Student: The target is a peptidase S26 domain-containing protein from Candidatus Woykebacteria, possibly just one domain of it, and the binder is a nanobody.

Target: MLPIKRFVVKGHSMEPLIKEGQGVLINRLAYLFSQPKVSDIVALNAPNIPSKLLLKRVEKVLKNNKYIVVGINKVDSTDSRKFGWVSSKDILGKIWLKY

Starting design: EVQLQASGGGLVQPGGSLRLSCAASGIIVRNNLMSWYRQAPGKQREVVATINNNGETNYQDSVEGRFTISRDMAKNTVYLQMNSLKPEDTAVYFCNALVFSRLVRNYWGQGTQVTVSS

Backbone model:
């Protein structure tokens, strides 16, 4: 398993921070020994759409490895509004770099 | 305008029960993430119980099995049923709404004091 994964961003939910078409690098090992924190930008699988990858910001850390994630763009976001919350198993990694 | 009005606090003996209420206006509790937080003297505010838009619940380990978060859609109100209360549950309790509108915003109610003492 490679520790770094490249993604090209689709959609506008992370604008203006990350624009559609921008490349990002995801650290897939970021959470091996630590938990996601508020404000982390994470790559995750949508809980109801297993093949769909999303980039979202952690808004709240709940108990029992549950997290509220949100888009940054105010109008176009599929996030915890649609799927409630995500668990650690849904989180693939933390944004490391955008290019 | 969003308002959250928390009530139902008071003084109770160890082993007793209280039900906190959070009446919401300006939002629909079913559509948003609703939480109870508490802040004990000298400590940071911490999440106690959360209910999401899907009706799923999440609890702090120290209260699981004793506290129950619930919603009444007709009254647009969130409850925290607190049973088997212990002195360590003494705190100011706050209702919170995370609202997923055009902007993601946190709204806080006024605190309600819960004191567990003999």
């Amino acid at each position: 398993m490679l520790p770094i994964k490249r993604f090209v961003v689709k959609g506008h939910s992370m604008e203006p921070l990350i624009k559609e078409g921008q490349g990002v690098l995801i650290n897939r090992l970021a959470y091996l020994f630590s938990q996601p924190k508020v404000s982390d930008i994470v790559a995750l699988n949508a809980p109801n759409i297993p093949s769909k990858l999303l980039l979202k910001r952690v808004e709240k850390v709940l108990k029992n490895n549950k997290y509220i994630v949100v888009g940054i763009n105010k109008v176009d976001s599929t996030d915890s509004r649609k799927f409630g919350w995500v668990s650690s198993k849904d989180i693939l990694g933390k944004i490391w770099l955008k290019y | 305008e969003v308002q959250l009005q928390a009530s139902g606090g008071g003084l109770v003996q160890p082993g007793g029960s209280l039900r906190l209420s959070c009446a919401a206006s300006g939002i629909i509790v079913r559509n948003n993430l609703m939480s109870w937080y508490r802040q004990a003297p000298g400590k940071q505010r911490e999440v106690v119980a959360t209910i999401n838009n899907n009706g799923e619940t999440n609890y702090q380990d120290s209260v699981e099995g004793r506290f129950t978060i619930s919603r009444d859609m007709a009254k647009n109100t969130v409850y925290l049923q607190m049973n088997s209360l212990k002195p360590e549950d003494t705190a100011v309790y706050f209702c919170n709404a995370l609202v997923f509108s055009r902007l993601v915003r946190n709204y806080w109610g006024q605190g309600t004091q819960v004191t567990v003492s003999s």

How does this design sit?

Tutor: All structures and outcomes here come from computation, not experiment. Numbering runs sequentially along each chain, without an antibody scheme. The binder's Y37, N96 and N106 hydrogen-bond to target K60. In CDR2, N52, E56 and N58 lie against target W85, while N53 and N58 bond to the backbones of target R81 and K63, respectively. In CDR3, F100 rests on target I68, V70, S80 and R81.

Student: What happens with N to Q at position 54 and E to K at position 56 of the binder?

Tutor: The pair is predicted to weaken binding. In the baseline, N54 grazes target K82, F83 and G84, and E56 leans on W85. The variant has no reliable placement, so neither mutation can be singled out.

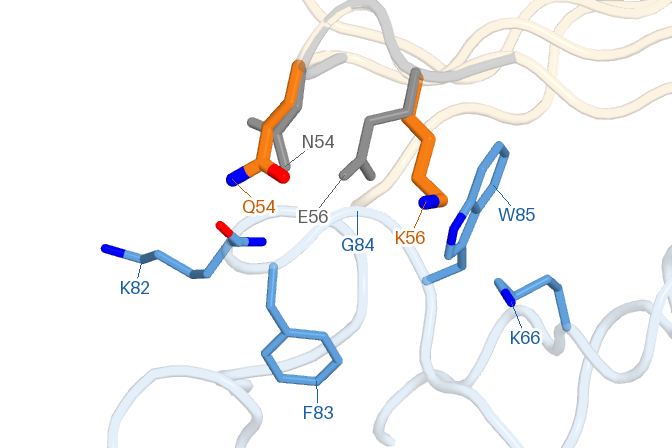
N to Q at 54 and E to K at 56, overlaid on the earlier pose near target K82, F83 and W85, with old side chains gray, new ones orange and target residues blue. Here and below, any dashes link polar atoms that lie close in one sampled model; a bond that most other predictions lack is treated as absent in the text.

Student: And R to K at position 102?

Tutor: Predicted binding is essentially unchanged. Either positive side chain only brushes target K74, and binder F100 loses contact with target I68. The baseline stays.

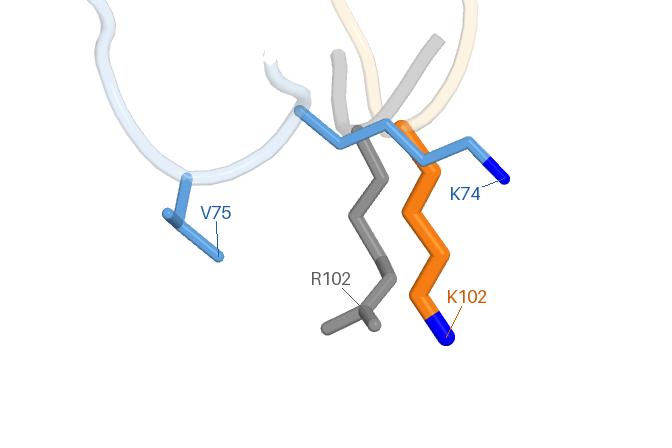
R to K at 102, beside target K74 and V75.

Student: What about N to D at position 53 with V to I at position 104?

Tutor: They are predicted to weaken binding. N53 bonds to the backbone of target R81, and V104 touches target E59 and V70. Aspartate loses the amide's hydrogen-bond donor and isoleucine adds bulk, but without a dependable pose either explanation is a guess.

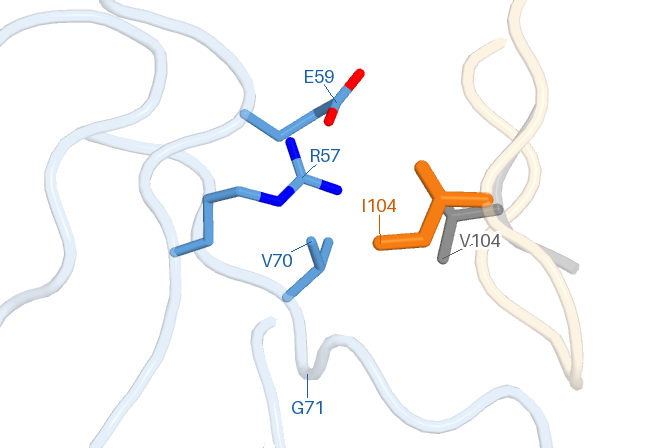
V to I at 104, overlaid on the earlier pose near target E59 and V70.

Student: F to Q at position 100, plus N to L at position 106?

Tutor: Weaker binding is predicted, with no settled pose. The variant gives up the ring resting on target I68 and V70, and leucine's side chain cannot reproduce N106's hydrogen bond to target K60. Their separate costs are unknown.

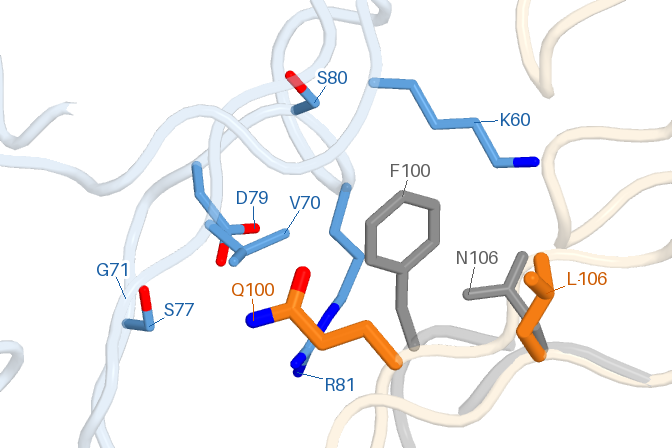
F to Q at 100 and N to L at 106, overlaid on the earlier pose near target K60, V70 and R81.

Student: Suppose we take N to L at position 58 and F to D at position 100.

Tutor: That too is predicted to weaken binding, and the placement is uncertain. Leucine lacks the polar group with which N58 can bond to target K63's backbone, while aspartate brings charge to F100's partly hydrophobic site. Either could matter.

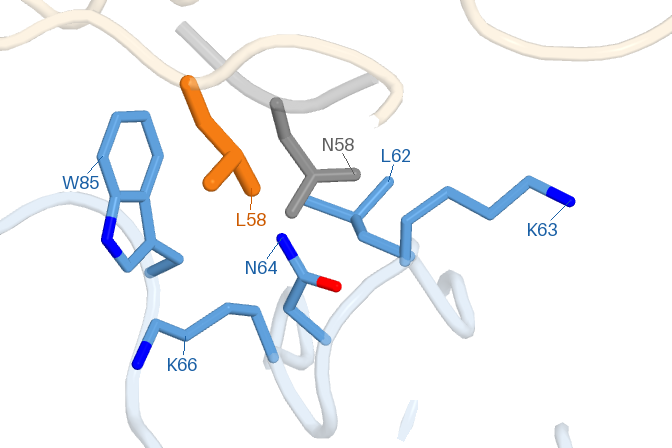
N to L at 58, near target L62, K63 and W85.

Student: How about N to D at position 54 alone?

Tutor: This mutation is predicted to weaken binding, leaving no trustworthy pose. N54's faint contacts with target K82, F83 and G84 don't explain that, but a nearby lysine evidently doesn't guarantee that an acid helps.

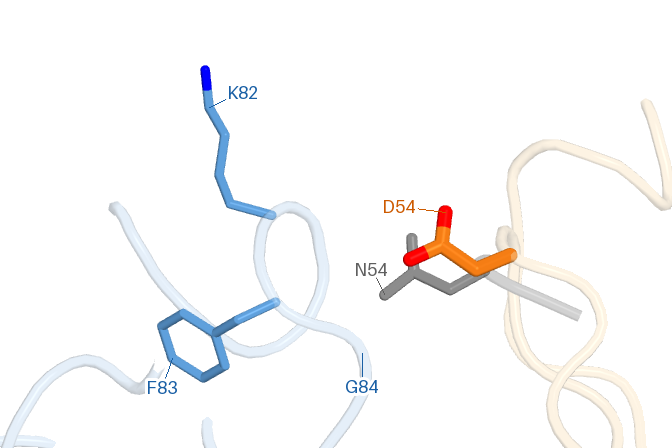
N to D at 54, overlaid on the earlier pose near target K82, F83 and G84.

Student: What of N to D at position 58, L to E at position 103 and V to T at position 104?

Tutor: Together they are predicted to weaken binding. The original residues contact target K63 and W85, K74, and E59 and V70, respectively. The replacements add charge or polarity, possibly at the expense of packing, though the pose is too doubtful to tell.

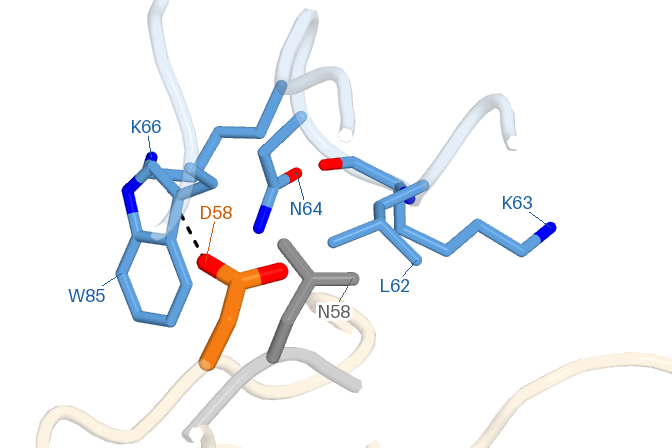
N to D at 58, near target K63, K66 and W85.

Student: N to W at position 54, with R to Q at position 102?

Tutor: The prediction is weaker binding. Both original residues only skim the target, at K82 through G84 and at K74. Tryptophan might crowd its site, but no clear pose emerges to show it.

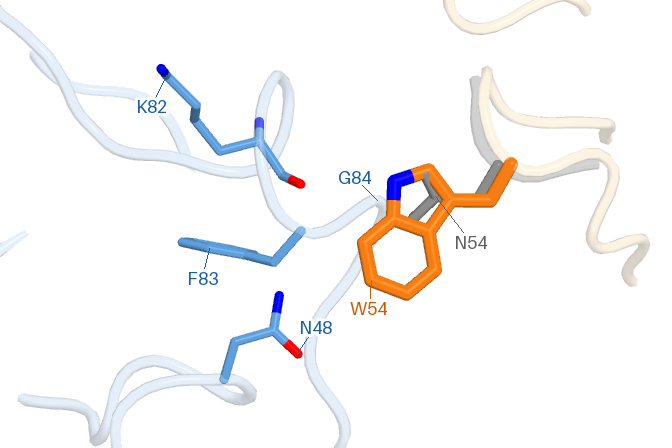
N to W at 54, overlaid on the earlier pose near target K82, F83 and G84.

Student: And L to I at position 33 with T to I at position 57?

Tutor: Predicted binding holds about level. I33 keeps leucine's contact with target I68 but loses K60, and position 57 still just grazes target W85. Binder N58 gains target L62 while F100 loses I68. We still have the starting design as baseline.

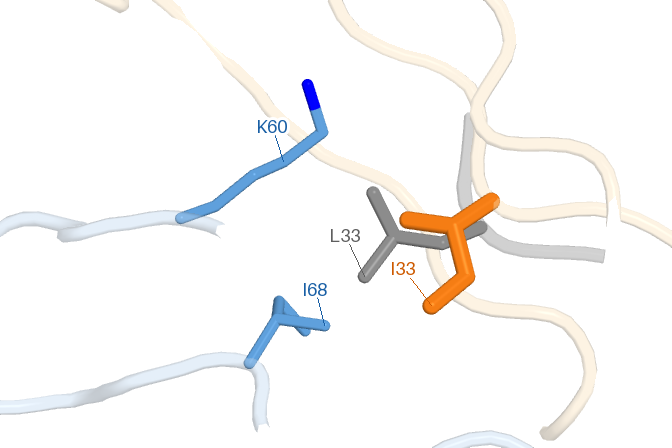
L to I at 33, beside target K60 and I68.

Student: What about N to A at position 52 with E to K at position 56?

Tutor: This combination is predicted to strengthen binding and becomes the baseline. Both residues previously lay against target W85. Now the pose shifts: A52 nestles against target K82 and F83, and K56 bonds to F83's backbone. Binder E46 gains a salt bridge with target K63, V47 reaches L62, and L33 trades K60 for R81. N53 and N58 lose their original backbone bonds. Since K56 also appears in a weaker variant, the small alanine may make room for this arrangement, but neither mutation is tested alone.

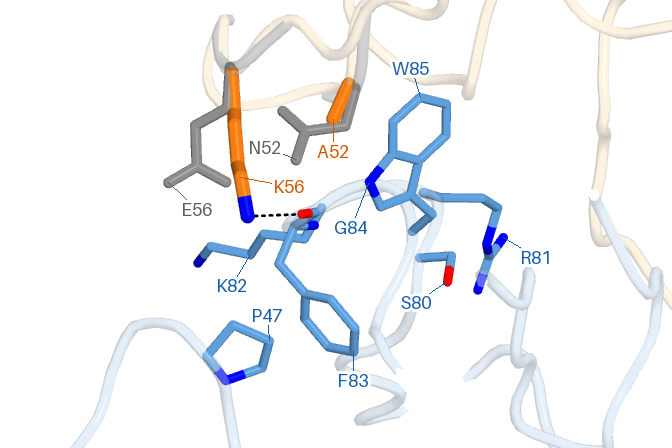
N to A at 52 and E to K at 56, with the old binder overlaid on the new pose near target K82, F83 and W85.

Student: From there, N to F at position 31 and F to Q at position 100?

Tutor: Binding is predicted to weaken, with no convincing pose. In the shifted baseline, N31 has no steady partner, and F100 lies against target I72, N73, K74 and R81. Either adding one ring or removing the other could be responsible.

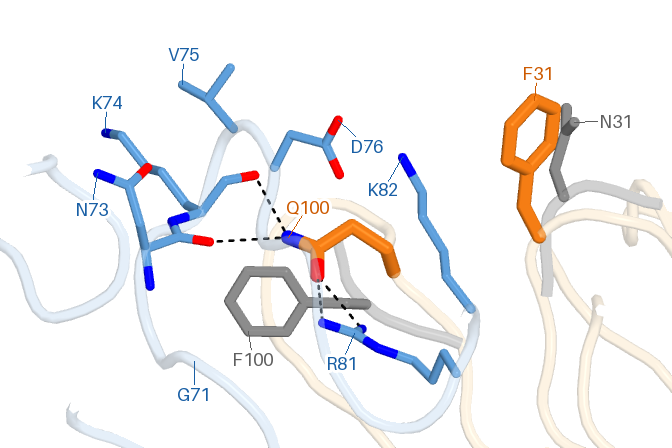
N to F at 31 and F to Q at 100, near target N73, K74, R81 and K82.

Student: And N to Y at position 58 with F to Q at position 100?

Tutor: These are predicted to strengthen binding, so both join the baseline. N58 touches target W85 and bonds to its backbone; the larger Y58 spans L62, K66 and W85 and bonds to K63's backbone. Where phenylalanine only packed, Q100 hydrogen-bonds to target R81 and N73's backbone. Binder N54 and K56 also gain bonds to the backbones of target K82 and W85. Glutamine's earlier setbacks suggest that its value depends on its companions.

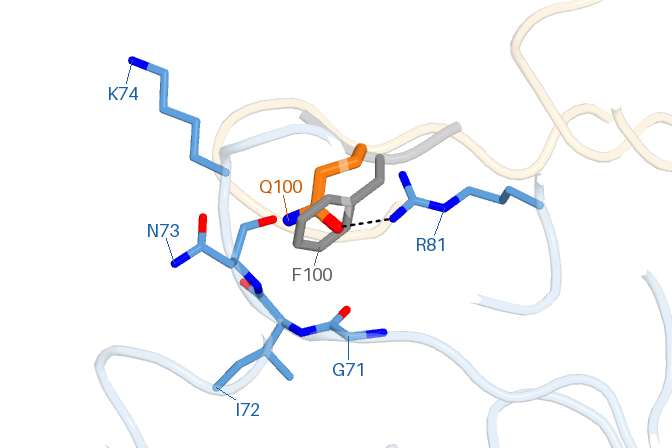
F to Q at 100, near target N73, K74 and R81.

Student: What does L to G at position 103 do?

Tutor: It is predicted to strengthen binding and is carried forward. L103 has no steady contact by now, G103 merely brushes target I72, and Q100 loses its bond to target R81. The contacts don't explain the gain; perhaps glycine lets CDR3 bend more easily.

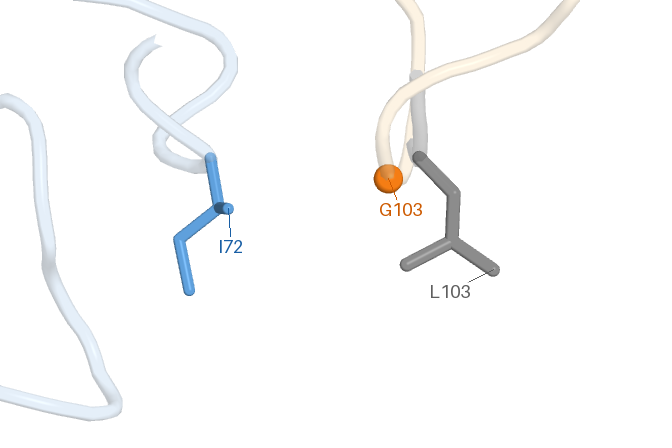
L to G at 103, beside target I72.

Student: L to D at position 33, together with S to H at position 101?

Tutor: They are predicted to weaken binding greatly, and the pose becomes unreliable. L33 sits against target I68 and R81, whereas S101 has no steady partner. Putting charge into that hydrophobic contact is the likelier cause, though histidine isn't cleared.

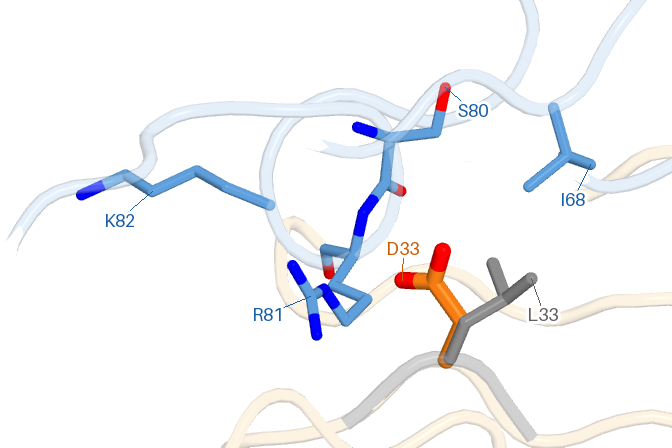
L to D at 33, overlaid on the earlier pose near target I68 and R81.

Student: What about V to S at position 29, N to Q at position 54 and Q to N at position 100?

Tutor: Stronger binding is predicted, and all three enter the baseline. Position 29 has no steady contact either way. Q54 keeps the backbone-to-backbone bond with target K82 but loses F83. The shorter N100 gives up target R81, keeps the bond to N73's backbone and adds one to V75's, so it may fit that loop better. Binder N31 now meets target R81 and K82, while N53 loses K82 and Q60 loses K63. The credit cannot be divided.

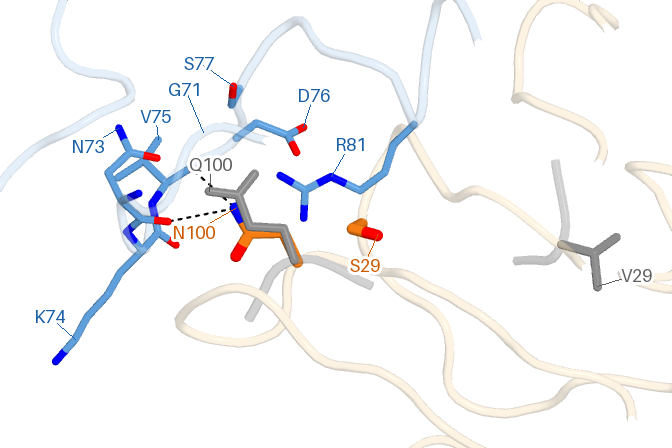
Q to N at 100 and V to S at 29, with target N73, V75 and R81.

Student: And N to D at position 31 with L to F at position 33?

Tutor: This pair is predicted to weaken binding sharply, with no credible placement. N31 lies against target R81 and K82, and L33 against I68 and R81. Aspartate looks complementary to those positive residues, but it may disturb their packing, or the phenylalanine may be too bulky.

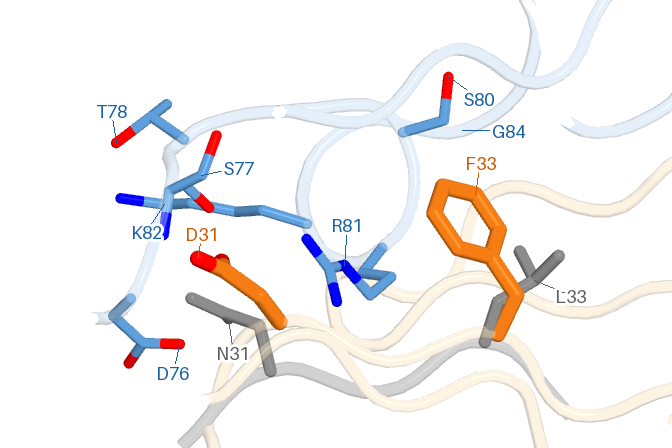
L to F at 33 and N to D at 31, overlaid on the earlier pose near target S80, R81 and K82.

Student: Which design comes out best overall?

Tutor: The one carrying S29, A52, Q54, K56, Y58, N100 and G103. It is predicted to bind far more strongly than the start, with a confidently modelled interface.

Final design: EVQLQASGGGLVQPGGSLRLSCAASGIISRNNLMSWYRQAPGKQREVVATIANQGKTYYQDSVEGRFTISRDMAKNTVYLQMNSLKPEDTAVYFCNALVNSRGVRNYWGQGTQVTVSS

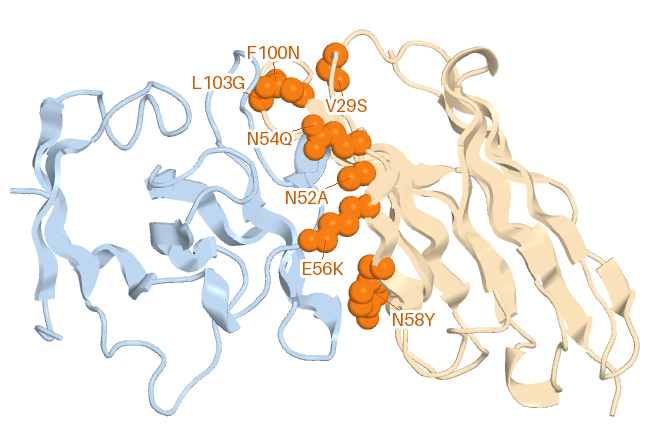
The whole final complex, with the target pale blue, the binder pale orange and side chains that differ from the start as orange spheres.

Student: So what does this target want from a binder?

Tutor: The predictions favor hydrogen bonds to its exposed backbone, supported by well-sized packing groups. In CDR2, that means a small residue at 52, neutral amides at 53 and 54 whose backbones pair with target R81 and K82, lysine at 56 along G84 and W85, and tyrosine at 58 against L62 and K66. In CDR3, they favor a short amide at 100 for the backbones of target N73 and V75, and glycine at 103. Aliphatic L33 and V104 cover target I68 and V70, while polar Y37, N96 and N106 engage target K60 and E59.

They disfavor adding acids simply because the site is rich in lysine and arginine: every variant introducing one has weaker predicted binding, although only D54 is isolated. Large rings at 31, 33 and 54 also appear only in weaker variants. Finally, judge mutations in context, since Q54, K56 and Q100 each accompany both predicted losses and predicted gains.